Designing a minibinder against a MarR-type helix-turn-helix protein

The surface this binder covers is mostly helical, with aromatic and aliphatic side chains bordered by charged and polar ones, and it extends onto a loop near the target's C-terminus. The target is an HTH marR-type domain-containing protein from Nitrosotalea, and the binder has 63 residues arranged in three helices. All structures and outcomes here are computed rather than measured, each effect reflecting how a model rates the predicted interface.

Target sequence: MIGVGKLVFMHCLLEQGYIIIRKLMVRNQMKRFDYENSVGFIVYSASKMMQKAFDLELRNKTGINLTQSKVIFALYMQSGPTQREIADRIGIESPTLVPIIDKLEADGYVKRKPDAKDRRIKRIYVTHKTDSLWDSMQECVTQIKKISTKDLSEQEIKSALGTVKKITENLTVYLGDSTLPSLKKTRD

Starting binder: MDEKEALRWLKFGLRAALQGSFDPVAVLYYLDEVVELRKKKGTPVTPRELFREVVEEVEAEEE

Predicted structure:
């Protein structure tokens, strides 16, 4: 009976160890899936929160919102566009743009002028009041950078930068096209 | 991030805007990155001046 009792006990211990190892491997695999799922969710959520925070800061500092800022940017990209051209540029429906332009004009940021060759066509221009918006928009970015990194150490910020940059690089490789700047190294 | 990389992202954001996929928050962040890098190099530029400069470059490249 000497070896049999010890073998059964050793077999039980091995089975207990195998069960424990298998539970740890299952737990570890589930933990990795949680991290991969959480990373994507958090990156999307952070981007959305940055947009919401900027919109709030912009409204508080300037009285304009993100959609109005898109119109201002479009006017700096092309001088004197029609309302339809602006709507196409910023990706919204022309009827939705009407009250936006009306508000910007009422607030003195833009002016409608008839086209020099066809007075039935209205072209839209920025005014000098928009000059101060650039400084205000820059201040919004600075403030959101300060708010979003509050209580993070330099090492935490550097680590996050490296991690998010690697995620971006992996997706750039997956996309494998020339629409992204990092894929066109030969163009300056 | 170096200036060359930041400029590539800024151009990407402006090309997307030209195609109706405009993200002004991204563009402003990219502008700020380049403005701050230019400041550190001793060749400062305002966000407005940089925006106009890069818009002209993107338009020339797309034509």

Substitutions always refer to the binder, and each candidate is built from and compared with the best design so far.

1. Adding Pro47→Ala to the binder should make binding tighter. Both residues lie against target Gln138 from helix 3, and the neighbouring binder Arg48 now also packs against target Asp131. Alanine may let this end of the helix settle differently, though the contacts change little. The substitution is carried forward.

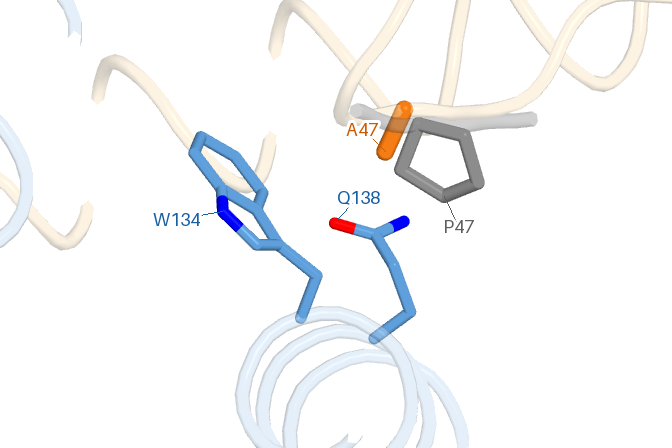
Pro47→Ala near target Trp134 and Gln138, with the old side chain in gray, the new one in orange and target residues in blue. Throughout, dashed lines are the polar contacts of just the one model drawn; the description keeps to bonds found in a majority of the models.

2. With Leu18→Phe, predicted binding stays put. Leucine in helix 1 already rests on target Met77 and Arg89, and the larger ring finds only the same partners. The best design so far is unchanged.

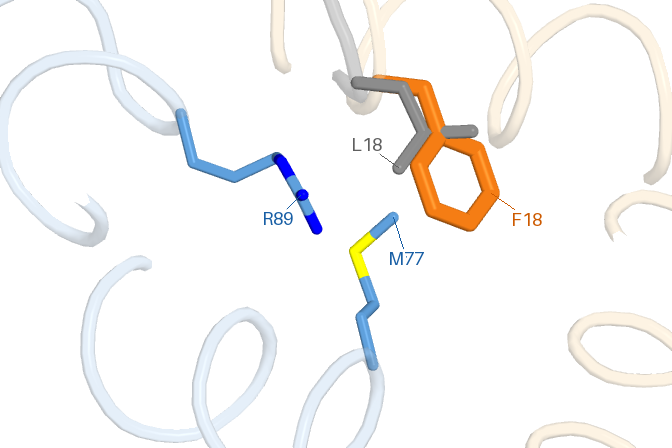
Leu18→Phe beside target Met77 and Arg89.

3. When Val25→Leu/Val27→Ile/Phe51→Tyr/Arg52→Ile is introduced, modelled binding improves. In helix 2, Leu25 keeps target Phe54 and trades Leu66 for Met50 and Gln51, while Ile27 reaches target Phe73, where valine had no steady contact. In helix 3, Tyr51 retains the packing against target Phe73, Tyr76, Met77 and Trp134 and adds a hydrogen bond to the Phe73 backbone. Ile52 lies on target Tyr76, as arginine did. Fuller hydrophobic packing may explain the gain, but no single substitution can be credited. All four are kept.

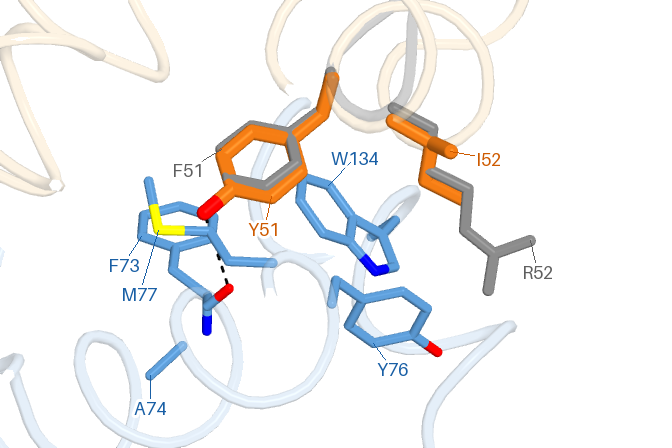
Phe51→Tyr and Arg52→Ile with target Phe73, Ala74, Tyr76, Met77 and Trp134.

4. For Phe22→Leu/Glu59→Lys, predicted binding is higher. In the loop after helix 1, Leu22 holds on to target Lys70 and Phe73, gives up Met77, Arg89 and Ile90, and picks up Ala74. In helix 3, Glu59 only grazed target Met77, whereas lysine donates a hydrogen bond to its backbone. Either the loop's new fit or this bond could be responsible, and both substitutions go forward.

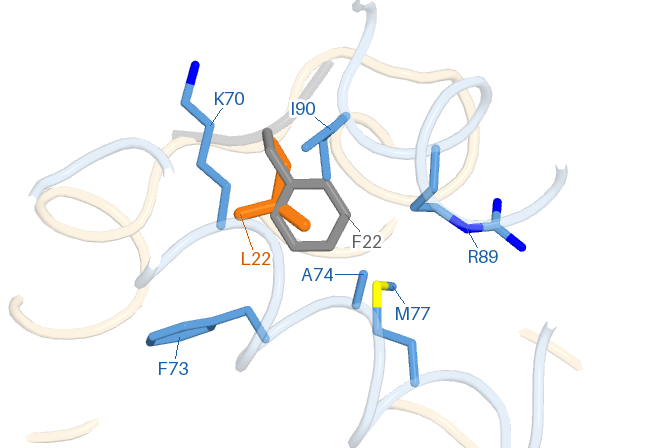
Phe22→Leu among target Lys70, Phe73, Ala74, Met77, Arg89 and Ile90.

5. Adding Ile27→Tyr/Tyr29→Asn should make binding much weaker. Before the change, these helix 2 positions meet target Phe73 and target Val141 and Lys145, respectively. Afterwards the model cannot place the binder reliably, so there are no new contacts to read. Tyrosine may crowd Phe73, or asparagine may unsettle the helix. The candidate is set aside.

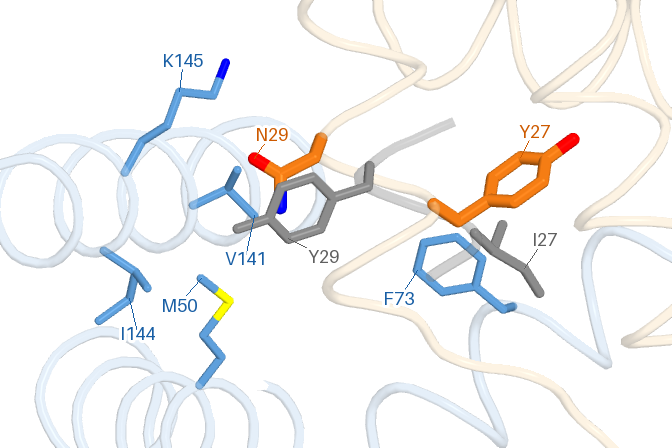
Tyr29→Asn and Ile27→Tyr with target Met50, Phe73, Val141, Ile144 and Lys145.

6. With Leu31→Met, computed binding holds about level. Leucine in helix 2 just brushes target Trp134, while the longer, flexible methionine packs against it. The added contact brings no clear benefit here, and leucine stays.

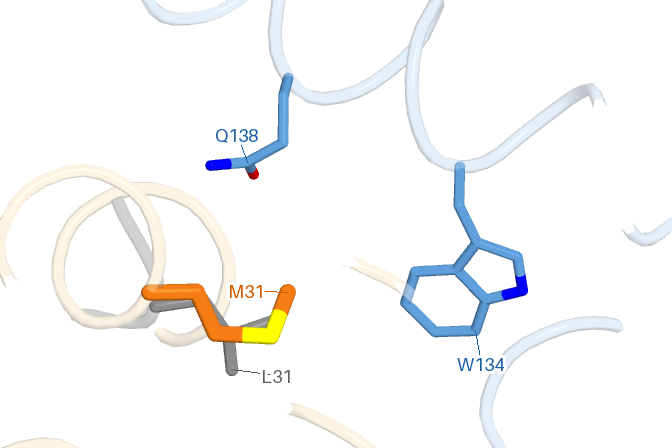
Leu31→Met near target Trp134 and Gln138.

7. When Arg48→Ile/Tyr51→Phe is introduced, predicted binding is weakened. Ile48 still meets target Tyr76 and Trp134 but loses arginine's contact with Asp131. Phe51 keeps its packing but has no hydroxyl to bond to the target Phe73 backbone. Helix 3 thus gives up polar interactions at both positions, and either loss might matter. Neither substitution is retained.

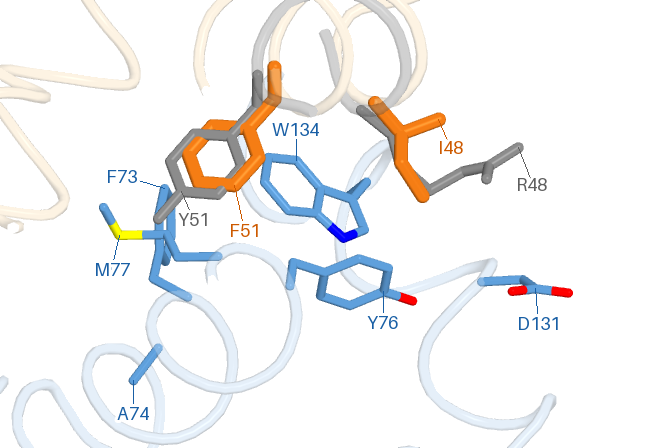
Tyr51→Phe and Arg48→Ile with target Phe73, Ala74, Tyr76, Met77, Asp131 and Trp134.

8. For Leu14→Pro/Leu31→Arg, modelled binding is lower. Arg31 gains a hydrogen bond to target Gln138, and Pro14, like leucine, hardly reaches target Met77. Backbone hydrogen bonding to target Arg89 shifts from binder Leu18 to the following loop, while the binder's Asp32 loses its salt bridge to target Lys145 and Ile52 leaves target Tyr76. Proline may distort helix 1 and cause this rearrangement. The pair is dropped.

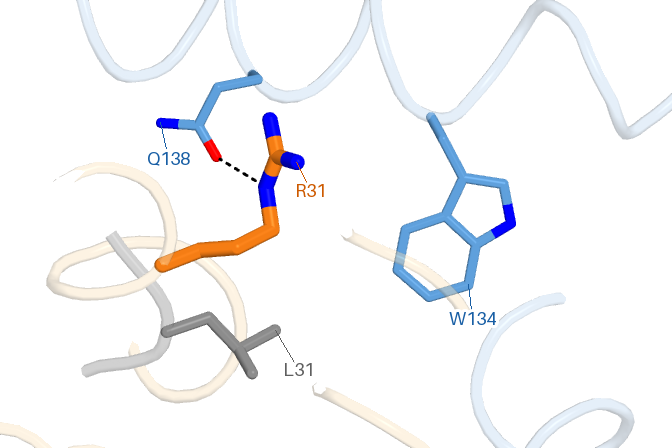
Leu31→Arg near target Trp134 and Gln138.

9. Adding Arg8→Glu/Leu18→Phe/Ala47→Pro/Tyr51→Phe should make little difference to binding. Glu8 in helix 1 loses arginine's salt bridge to target Asp188 and most of its contact with Pro181. Phe18 adds packing on target Arg89, Pro47 rests on target Gln138, and Phe51 again lacks the backbone hydrogen bond. Effects may cancel, but that bond appears dispensable, which makes Arg48→Ile the likelier cause in candidate 7. Nothing is carried forward.

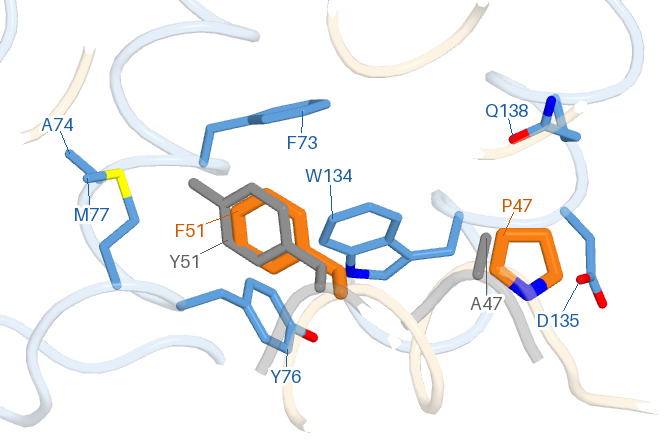
Tyr51→Phe and Ala47→Pro with target Phe73, Ala74, Tyr76, Met77, Trp134, Asp135 and Gln138.

10. With Phe12→Tyr/Leu18→Phe/Asp32→Gly, predicted binding goes up. Tyr12 in helix 1 covers target Leu180 and Pro181 as phenylalanine did, and Phe18 adds packing on target Arg89. Gly32 in helix 2 gives up a hydrogen bond to target Gln138 and the salt bridge to Lys145, but binder Leu28 now bonds to Gln138 through its backbone and binder Glu33 pairs with Lys145. Removing the side chain may let the helix approach more closely, although the three effects cannot be separated. All are kept.

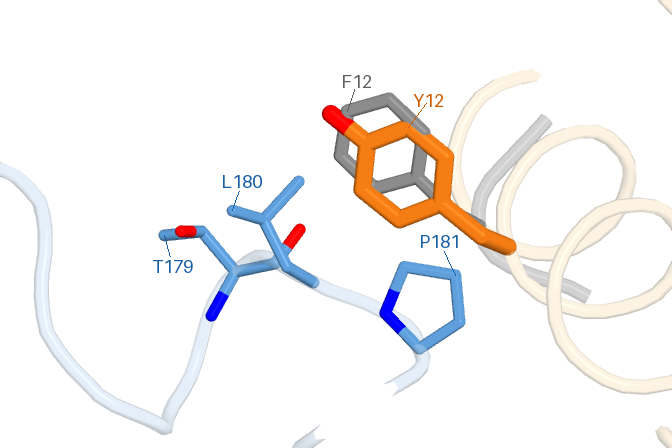
Phe12→Tyr against target Thr179, Leu180 and Pro181.

11. When Arg8→Glu/Asp23→Glu/Arg48→Tyr is introduced, modelled binding is greatly weakened. Glu8 packs on target Pro181, but the longer Glu23 in the loop loses aspartate's hydrogen bond to target Gln51. Tyr48 keeps target Tyr76 and Trp134 but cannot form arginine's salt bridge with Asp131, and the pairing of binder Glu33 with target Lys145 also disappears. Since Glu8 was tolerated in candidate 9, positions 23 and 48 are the stronger suspects. The candidate is discarded.

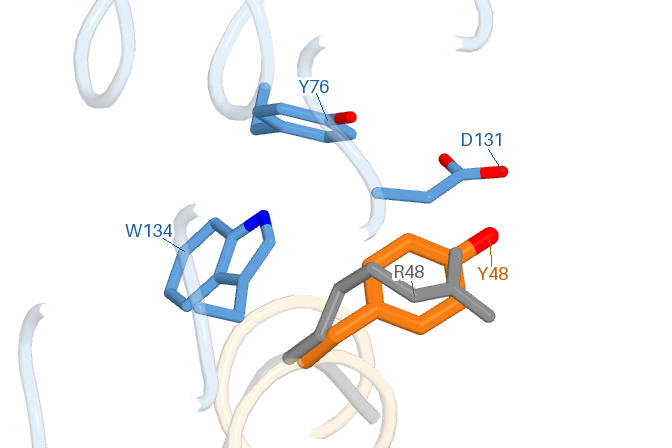
Arg48→Tyr with target Tyr76, Asp131 and Trp134.

12. For Leu14→His, predicted binding is far lower. Histidine packs on target Met77, which leucine scarcely touched, yet hydrogen bonds vanish elsewhere: from binder Phe18 to target Arg89, and from binder Tyr51 and Lys59 to the backbone of target Phe73 and Met77. A polar ring here may disturb how helices 1 and 3 sit together on the target. Leucine stays.

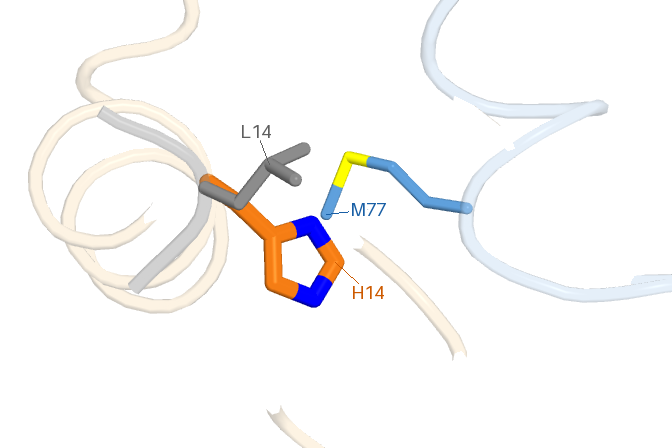
Leu14→His beside target Met77.

13. Adding Arg8→Tyr/Leu22→Val should leave binding about the same. Where arginine only skimmed target Pro181, Tyr8 bonds to Asp177 and lies along Thr179, Leu180 and Pro181, but binder Trp9 and Tyr12 lose contacts with that loop. Val22 exchanges target Ala74 for Arg89. The new contacts seem merely to replace old ones, and neither substitution is kept.

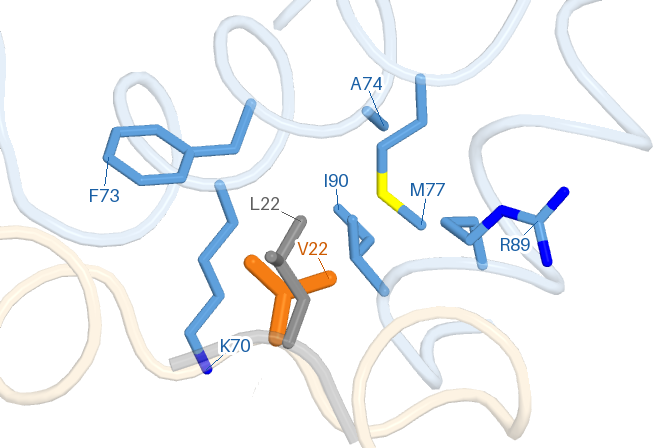
Leu22→Val among target Lys70, Phe73, Ala74, Met77, Arg89 and Ile90.

14. With Tyr29→Thr/Leu31→Met, computed binding rises. Thr29 gives up tyrosine's packing on target Val141 and Lys145, retaining only a light touch on Val141, while Met31 and binder Ala47 settle against target Trp134. Methionine alone was neutral in an earlier background, so threonine or the combination may be responsible; the contacts do not say which. That position 29 can do without its ring also points suspicion at Tyr27 in candidate 5. Both substitutions are kept.

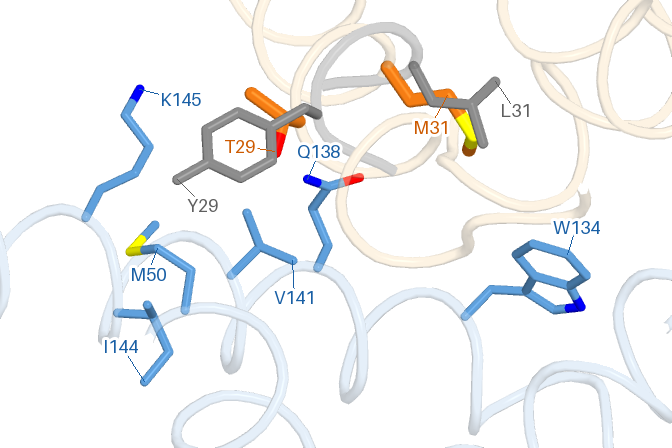
Tyr29→Thr and Leu31→Met with target Met50, Trp134, Gln138, Val141, Ile144 and Lys145.

15. When Leu14→Val is introduced, predicted binding is essentially unchanged. Both side chains make only marginal contact with target Met77. Set beside the proline and histidine results, this suggests that position 14 mainly supports the binder's own structure, for which either aliphatic residue serves. Leucine is retained.

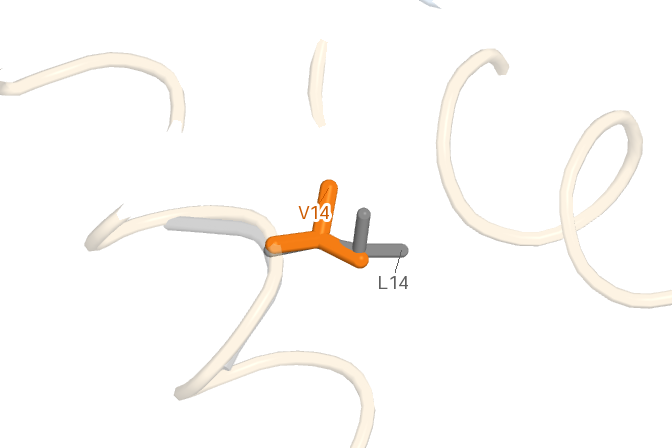
Leu14→Val, with no target residue close enough to be drawn.

The best design overall is candidate 14, which has a confidently modelled interface and is predicted to bind far better than the starting binder.

Final sequence: MDEKEALRWLKYGLRAAFQGSLDPLAILTYMGEVVELRKKKGTPVTARELYIEVVEEVKAEEE

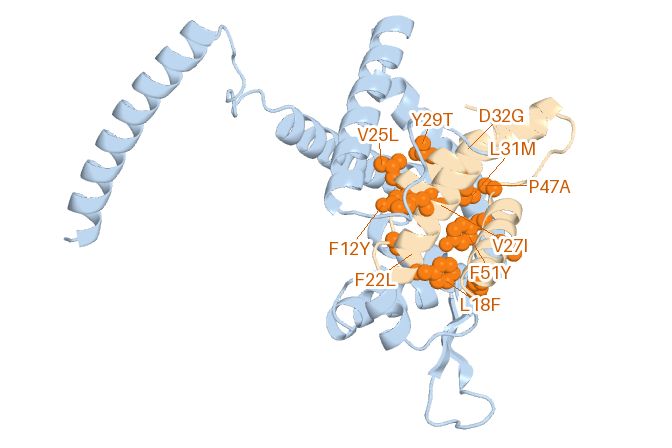
The final complex, with the target in pale blue, the binder in pale orange and side chains that differ from the start as orange spheres.

For this target, the predictions favor a hydrophobic centre. Aliphatic residues at binder positions 22, 25, 27 and 28, together with Pro24, cover the surface around target Phe54, Phe73 and Val141. An aromatic ring at binder position 51 sits among target Phe73, Tyr76, Met77 and Trp134, with Met31 and Ile52 alongside. Leucine or phenylalanine at position 18 meets target Met77, and aromatics at 9 and 12 lie on the loop around target Pro181.

Around that centre, the favored design pairs binder Arg48 with target Asp131, Asp23 with target Gln51, Glu33 with target Lys145, and Lys59 with the target Met77 backbone. It has small residues at 29, 32 and 47, although most of these preferences come from combined substitutions. The predictions argue against histidine at 14 and, less directly, against proline there, tyrosine at 27, lengthening Asp23 or replacing Arg48 with an uncharged residue. They favor a new contact only when the rest of the interface holds together around it.